Nanobody mutations against a DUF86 domain-containing protein

Target sequence: MSKKGREITDYLNDILGSINDVKEFVSGMTYDAFAADKKTVNAVIRSLEVLGEATKHVPASFRNRHPNIPWNKMAGMRDVLIHDYMGVDLKTVWKVAQERLPEIKPLVEGVVSEKGNE

Starting nanobody, numbered sequentially rather than by an antibody scheme: QVQLVESGGGLVQAGGSLRLSCAASESISSLHVMGWFRQAPGPEREFVATIVISSGRTYYRNSVKGRFTISRDNAKNTVYLQMNNMKPEDTAVYYCAADDGDPRNYTPGFDYWGQGTQVTVSS

Folding the sequences together gives this model.
Amino acid sequence: MSKKGREITDYLNDILGSINDVKEFVSGMTYDAFAADKKTVNAVIRSLEVLGEATKHVPASFRNRHPNIPWNKMAGMRDVLIHDYMGVDLKTVWKVAQERLPEIKPLVEGVVSEKGNE
Amino acid sequence: QVQLVESGGGLVQAGGSLRLSCAASESISSLHVMGWFRQAPGPEREFVATIVISSGRTYYRNSVKGRFTISRDNAKNTVYLQMNNMKPEDTAVYYCAADDGDPRNYTPGFDYWGQGTQVTVSS
Repeated sequence: MSKKGREITDYLNDILGSINDVKEFVSGMTYDAFAADKKTVNAVIRSLEVLGEATKHVPASFRNRHPNIPWNKMAGMRDVLIHDYMGVDLKTVWKVAQERLPEIKPLVEGVVSEKGNE
Repeated sequence: QVQLVESGGGLVQAGGSLRLSCAASESISSLHVMGWFRQAPGPEREFVATIVISSGRTYYRNSVKGRFTISRDNAKNTVYLQMNNMKPEDTAVYYCAADDGDPRNYTPGFDYWGQGTQVTVSS
């Protein structure tokens, strides 16, 4: 992930790409299959890291024009889900993958289609 | 603990209008964002419109801009979706959703959802 403060659409597309990747990774799985599949769990966690990092690079002025998007939670979600001593909160990661990312995806898509100078 | 109840769905002819209502069980002034999503058979739920409760700022899916208007009435704890010049592709179950903005909820998304109301646009 490169930092480019001037190319907002790159970061928005990274957010969307990360959401789409998570959907693909968990496609057709049950929770029990997901929780037992270390490779898939790690891939989802990595995608959430990319989502959070890309969100941090979206300029504050742009985020303030779109307050209907939960930018702060998107940027910080990975840190909340990963606990140093307790490991990964797999049930919440699963809920994010199955429910929360699909809820925010169309909001981000709407912003990409509206494209402005910032 | 907010409960959302949609009403106003039904059958409408192409070119017609419907107004959906979403009544909240508690004051909506404590919520951050409310909005409408829709789901037709097949793919995932689509965003339709959102409103930031504190400011009244609105955001729309491109395909409904100029035809649909989201609004709020804080005194009635209700959000509306006025749908004009309706098209067959608007046929879907419409859901009201709310993000309460509670920092103790650590995941992004909408915390509360209604049960949905069917909207059918006939040609």

All structures and binding effects here are model predictions, and experiments might show otherwise.

1. Q: What's the predicted binding verdict on Gly109 to Gln with Asp111 to Trp, both in the binder's CDR3 loop? A: Unfavorable: much weaker than the baseline (the best design so far, here the starting one). Gly109 only grazes target Pro70, Arg100, Glu103 and Ile104, while Asp111 forms a salt bridge with target Arg100. The mutant adds bulk, removes that charge and has no reliable pose. Either mutation could be responsible.

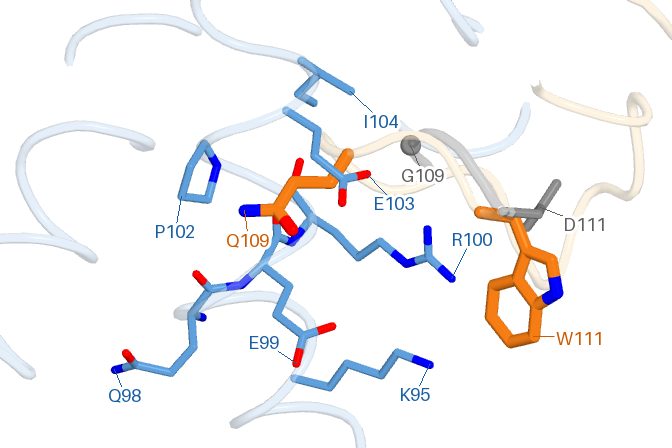
Gly109 to Gln and Asp111 to Trp overlaid on the baseline pose near target Arg100, Glu103 and Ile104, with old side chains gray, new ones orange and target residues blue. Only one of the repeated predictions is pictured each time, with dashes for its possible hydrogen bonds; only those that persist from model to model count as bonds in the text.

2. Q: Does Gly109 to Val alone make the binder less effective at binding the target? A: Yes, far less effective, the model predicts. Glycine's light touch on the target gives way to an uncertain placement of the whole binder. This spot probably has little room for a side chain, or needs a backbone bend that glycine makes easily.

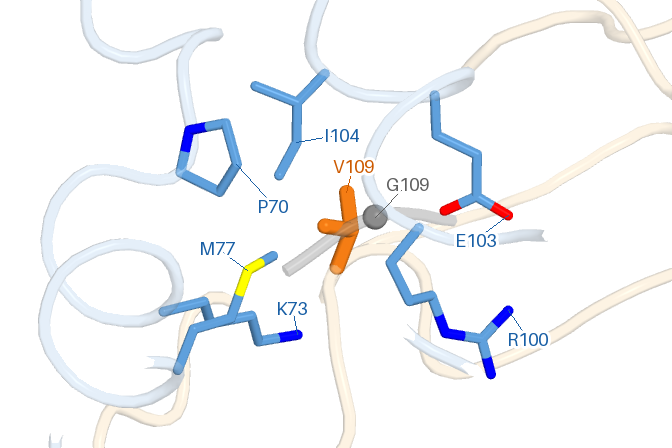
Gly109 to Val with target Pro70, Arg100, Glu103 and Ile104.

3. Q: If we swap Asp111 to Arg, does the binder hold onto the target any differently? A: Yes, its predicted hold is much weaker. The model cannot settle on a pose. Replacing the acidic partner of target Arg100 with another positive charge plausibly turns attraction into repulsion.

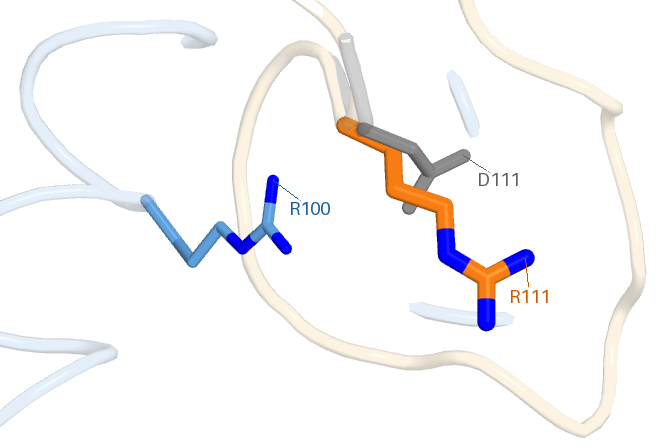
Asp111 to Arg overlaid on the baseline pose beside target Arg100.

4. Q: A basic question: what does His32 to Leu, in CDR1, do to predicted affinity? A: Reduces it sharply. His32 hydrogen-bonds to the backbone of target Pro67, and the mutant has no dependable pose. Leucine's greasy side chain may suit this site poorly, though the lost bond need not be the cause.

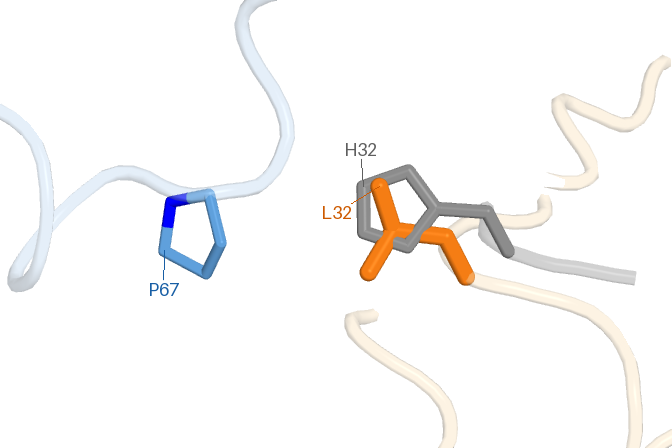
His32 to Leu beside target Pro67.

5. Q: What's the verdict on Val52 to Ile in CDR2 with Pro108 to Trp in CDR3? A: Unfavorable: much weaker predicted binding. Val52 rests against target Pro67 and Asn68, and Pro108 nestles among target Pro70, Lys73, Met74, Met77 and Ile104. No convincing complex emerges. Tryptophan may overfill that largely nonpolar pocket, but its effect cannot be separated from isoleucine's.

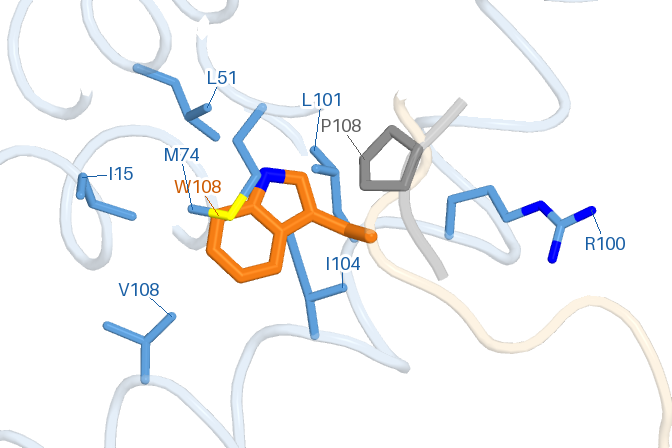
Pro108 to Trp overlaid on the baseline pose near target Met74, Arg100 and Ile104.

6. Q: Does Asp102 to Met, in CDR3, render the binder less effective? A: Yes, predicted binding is far poorer. Asp102 hydrogen-bonds to target Lys73 through its backbone, which methionine could also do, yet the pose becomes uncertain. The contacts don't explain this; perhaps aspartate helps shape the loop.

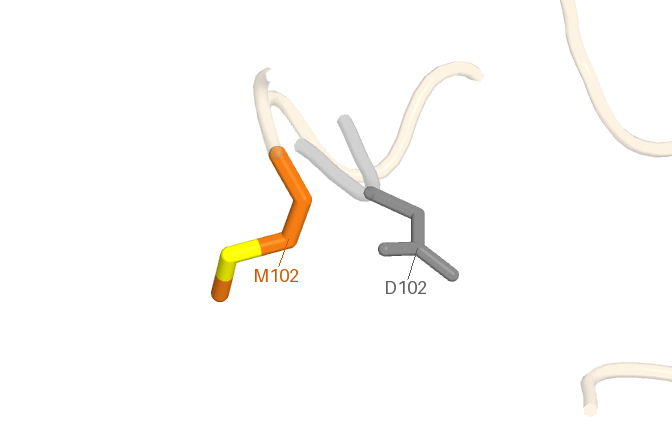
Asp102 to Met, with no target residue close enough to draw.

7. Q: With Asp111 to Gln swapped in, does the binder hold on any differently? A: Yes, it largely loses hold in the model. Glutamine is polar but neutral, so it cannot replace the salt bridge to target Arg100, and no trustworthy pose results. Together with the arginine mutant, this suggests that the negative charge matters.

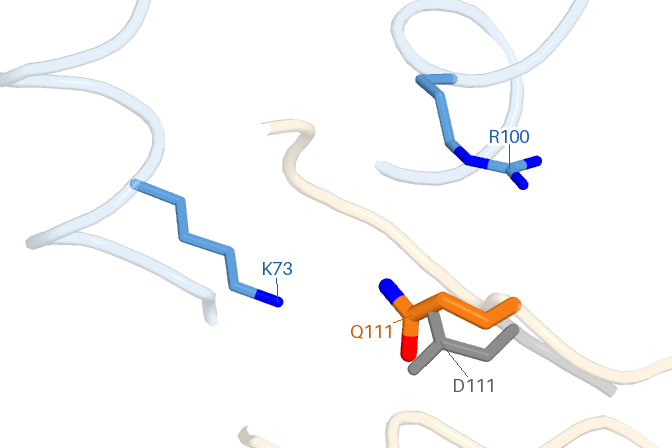
Asp111 to Gln with target Lys73 and Arg100.

8. Q: What do Arg104 to Asp and Thr107 to Pro, both in CDR3, do to affinity? A: They greatly reduce it, by prediction. Binder Arg104 has no lasting target contact, whereas Thr107 leans on target Val96 and hydrogen-bonds to target Arg100. The mutant cannot be placed with confidence. Proline's constraint on the backbone or the charge reversal could each disturb the loop.

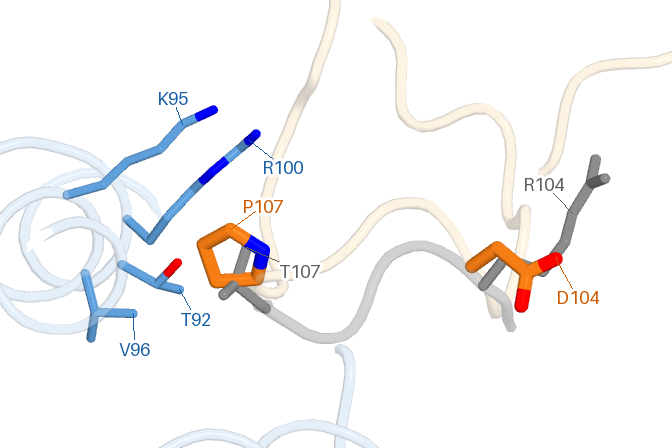
Thr107 to Pro and Arg104 to Asp, with target Thr92, Lys95, Val96 and Arg100.

9. Q: What's the binding verdict on Val33 to Leu, in CDR1? A: Favorable: stronger predicted binding. Both side chains lie against target Asn68, and the longer leucine may fill the space better. Meanwhile, hydrogen bonds disappear from binder Thr50 to target Asn68, binder Tyr59 to the target Arg65 backbone, and binder Asn62 to target Ser113, so the contacts alone don't account for the gain. Leu33 joins the baseline.

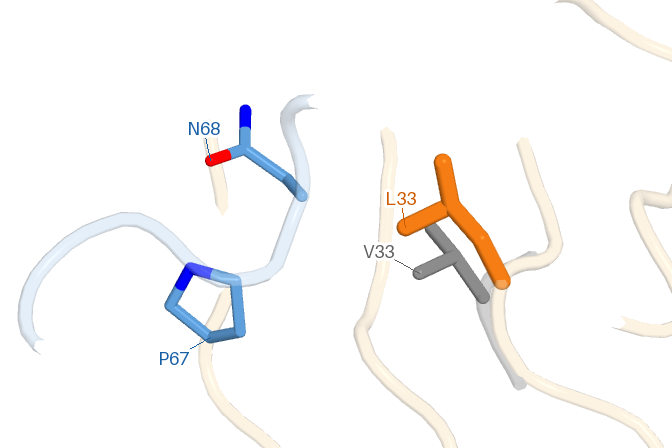
Val33 to Leu with target Pro67 and Asn68.

10. Q: Do Tyr106 to Phe and Phe110 to Leu, in CDR3, make the binder less effective? A: Yes, much less effective in the prediction. Tyr106 touches target Val80. Phe110 lies against target Glu103 and Leu107, and its backbone hydrogen-bonds to target Arg100 and Glu103. The mutant's pose is unresolved. Leucine may cover that patch less well than a flat ring, but neither mutation is tested alone.

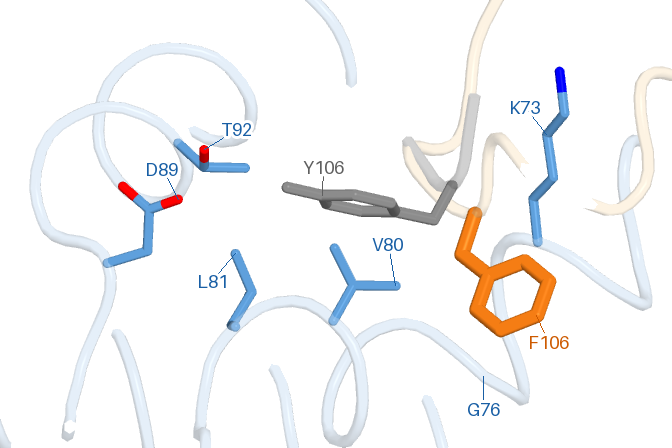
Tyr106 to Phe near target Val80, Leu81, Asp89 and Thr92.

11. Q: If we swap in His32 to Asn and Thr107 to Leu, does the hold change? A: Yes, the binder is predicted to hold on better. Asn32 gives up histidine's bond to target Pro67 and makes no steady contact, so that bond looks dispensable. Where Thr107 touched target Val96, Leu107 presses against target Thr92 and Arg100 and hydrogen-bonds to that arginine through its backbone; binder Phe110 loses its own backbone bond to it. Leucine may suit the nonpolar stretch of the arginine side chain, although the gain belongs to the pair. Both enter the baseline.

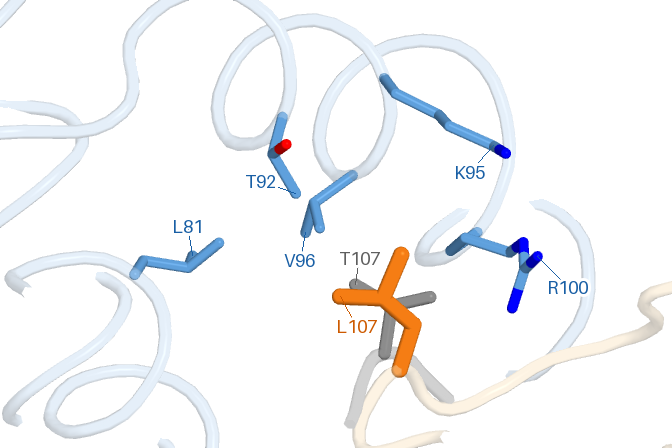
Thr107 to Leu with target Thr92, Val96 and Arg100.

12. Q: What do Leu107 to Phe and Asp111 to His do to predicted affinity? A: They reduce it steeply. Both original residues engage target Arg100, leucine by packing and a backbone bond, aspartate by a salt bridge. The model finds no firm pose. Losing the acid fits the earlier results at binder position 111, so this says little about phenylalanine.

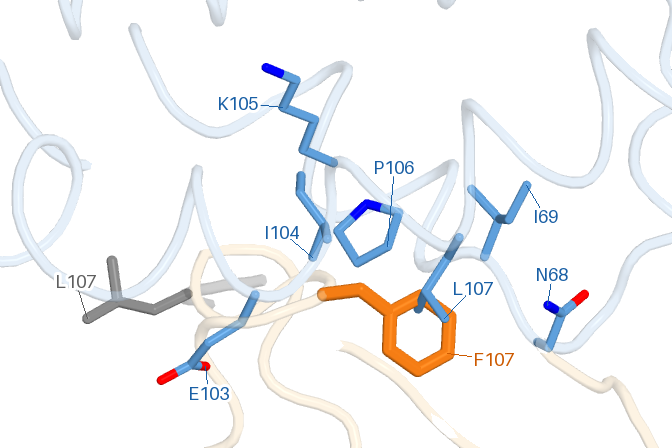
Leu107 to Phe overlaid on the baseline pose near target Glu103, Ile104 and Leu107.

13. Q: What's the verdict on Asp99 to Asn with Phe110 to Met, both in CDR3? A: Unfavorable: far weaker computed binding. In this baseline Asp99 forms a salt bridge with target Lys73, while Phe110 packs against target Glu103 and Leu107 and keeps its backbone bond to Glu103. The mutant lacks a credible pose. Removing the charge, the ring or both could explain it.

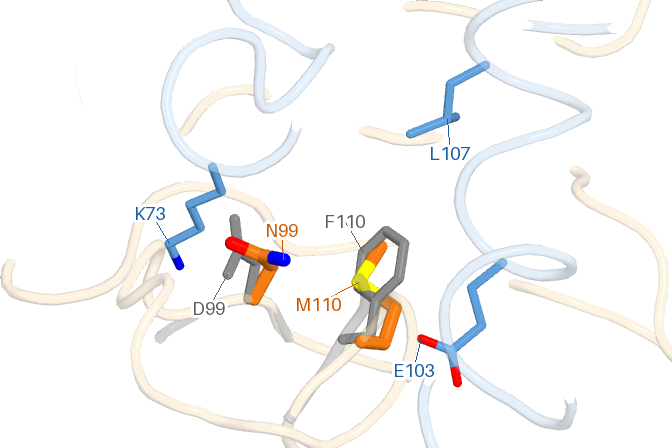
Phe110 to Met and Asp99 to Asn overlaid on the baseline pose, with target Lys73, Glu103 and Leu107.

14. Q: Do Arg57 to Trp in CDR2 and Pro108 to Glu render the binder less effective? A: Yes, the predicted loss is large. Arg57 hydrogen-bonds to the target Arg65 backbone and touches target Pro67. Pro108 sits among target Pro70, Lys73, Met77 and Ile104, with a backbone bond to target Arg100. How the mutant would dock is unclear. Burying glutamate's charge is probably costly, but tryptophan may contribute too.

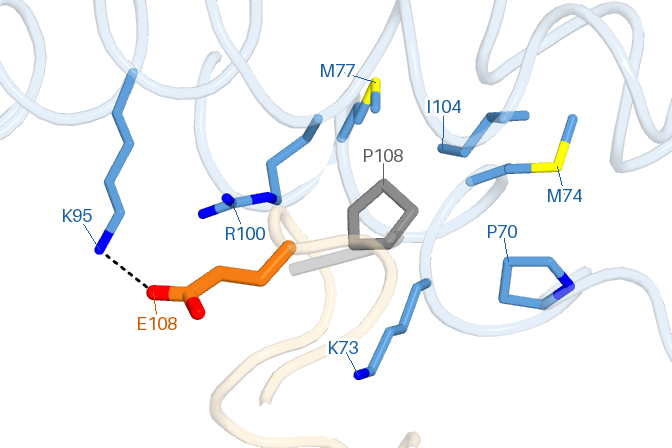
Pro108 to Glu with target Pro70, Lys73, Met74, Met77 and Ile104.

15. Q: With Tyr106 to Phe and Gly109 to Asn, does the binder hold on any differently? A: Yes, its modelled grip is far weaker. Tyr106 meets target Val80 and Gly109 skims the surface around target Glu103 and Ile104, but the mutant yields no secure pose. Glycine's replacement is the likelier cause, since valine there was damaging by itself, though phenylalanine is not cleared.

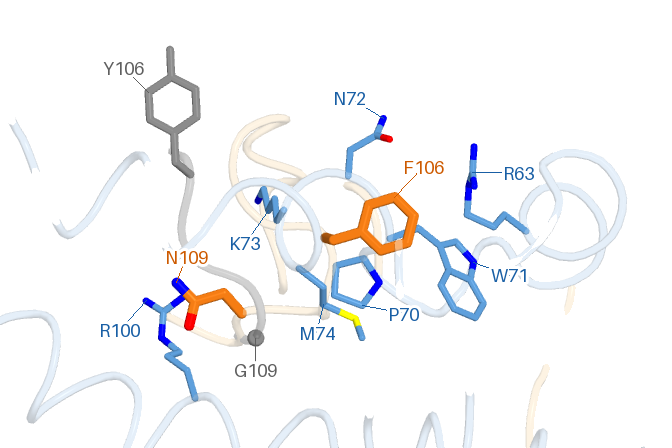
Tyr106 to Phe and Gly109 to Asn overlaid on the baseline pose near target Pro70, Lys73 and Arg100.

16. Q: What does Asn105 to Ser, in CDR3, do to predicted affinity? A: Leaves it about the same. Asparagine hydrogen-bonds to target Lys73 through its backbone, and serine also bonds to that lysine, so either small polar residue seems adequate. Binder Leu107 gains contact with target Val96, without clear benefit. The baseline keeps Asn105.

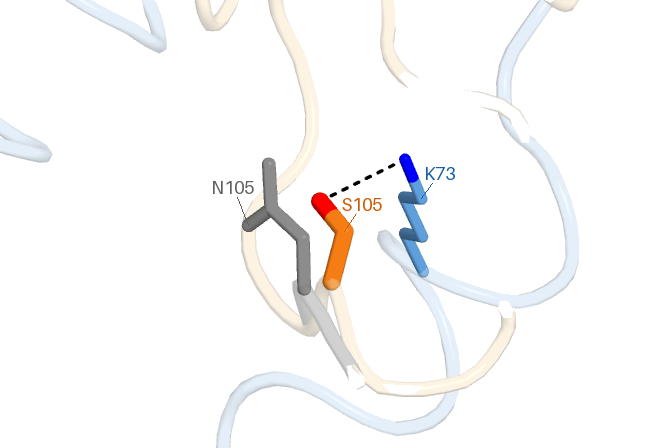
Asn105 to Ser beside target Lys73.

17. Q: What's the binding verdict on Gly101 to Pro, in CDR3? A: Favorable: stronger binding is predicted. Neither residue steadily touches the target. However, binder Asp100 gains a backbone hydrogen bond to target Lys73, and binder Leu107 now reaches target Val96. Proline may stiffen the loop in a shape that fits. Pro101 is carried into the baseline.

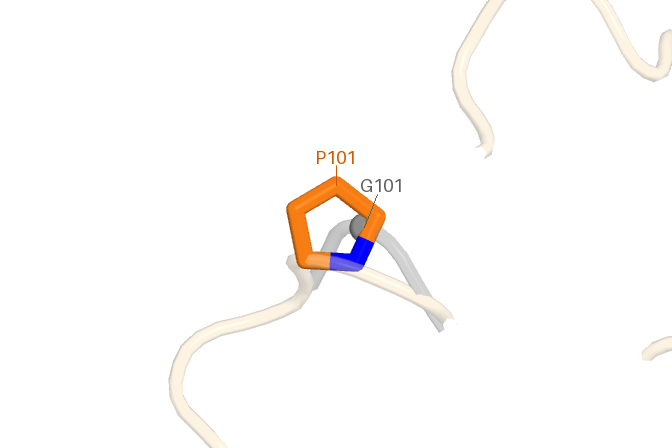
Gly101 to Pro, with no target residue near enough to be shown.

18. Q: Does Tyr106 to Glu make the binder less effective? A: No, it is predicted to be about equally effective. Glutamate rests against target Val80 as tyrosine does, which suggests that this contact needs no aromatic ring. The baseline keeps Tyr106.

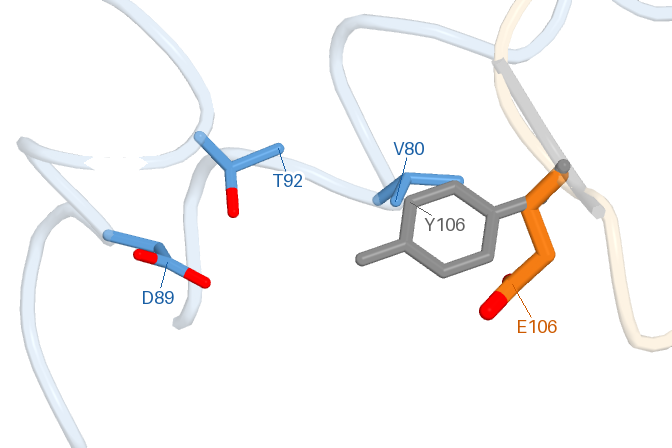
Tyr106 to Glu with target Val80, Asp89 and Thr92.

The best design overall is mutant 17, carrying His32 to Asn, Val33 to Leu, Gly101 to Pro and Thr107 to Leu. It has a confidently modelled interface and is predicted to bind far better than the starting nanobody.

Final sequence: QVQLVESGGGLVQAGGSLRLSCAASESISSLNLMGWFRQAPGPEREFVATIVISSGRTYYRNSVKGRFTISRDNAKNTVYLQMNNMKPEDTAVYYCAADDPDPRNYLPGFDYWGQGTQVTVSS

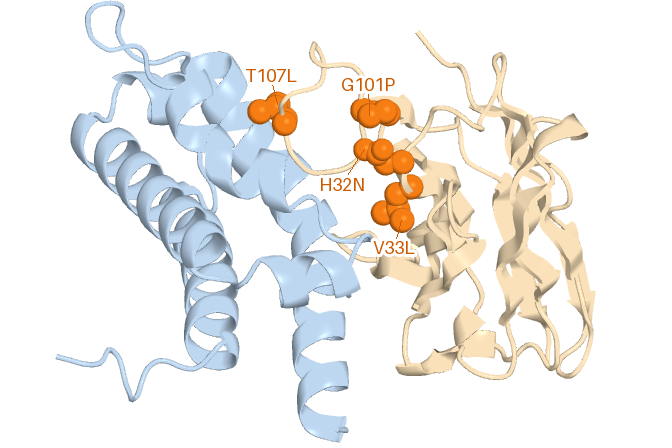
The final complex, with the target pale blue, the binder pale orange and side chains that differ from the start as orange spheres.

What does this target want from a binder? The predictions favor a CDR3 that pairs acids with the target's basic residues: Asp111 with target Arg100 and, on less direct evidence, Asp99 with target Lys73. Between them, they favor compact Pro108 in the pocket around target Met74, Met77 and Ile104, glycine at 109, and Phe110 against target Glu103 and Leu107. Binder Leu107 adds nonpolar contact with target Met77, Thr92, Val96 and Arg100. The evidence for binder positions 107, 108 and 110 comes only from paired mutations.

The predictions also favor Pro101, probably for loop shape, and Leu33 against target Asn68, where binder Val52 and Tyr59 also pack. Binder position 105 accepts serine, and 106 accepts glutamate. They disfavor removing the charge at binder position 111, replacing Gly109, or introducing Leu32 or Met102, and they counsel caution with bulk or charge at 108.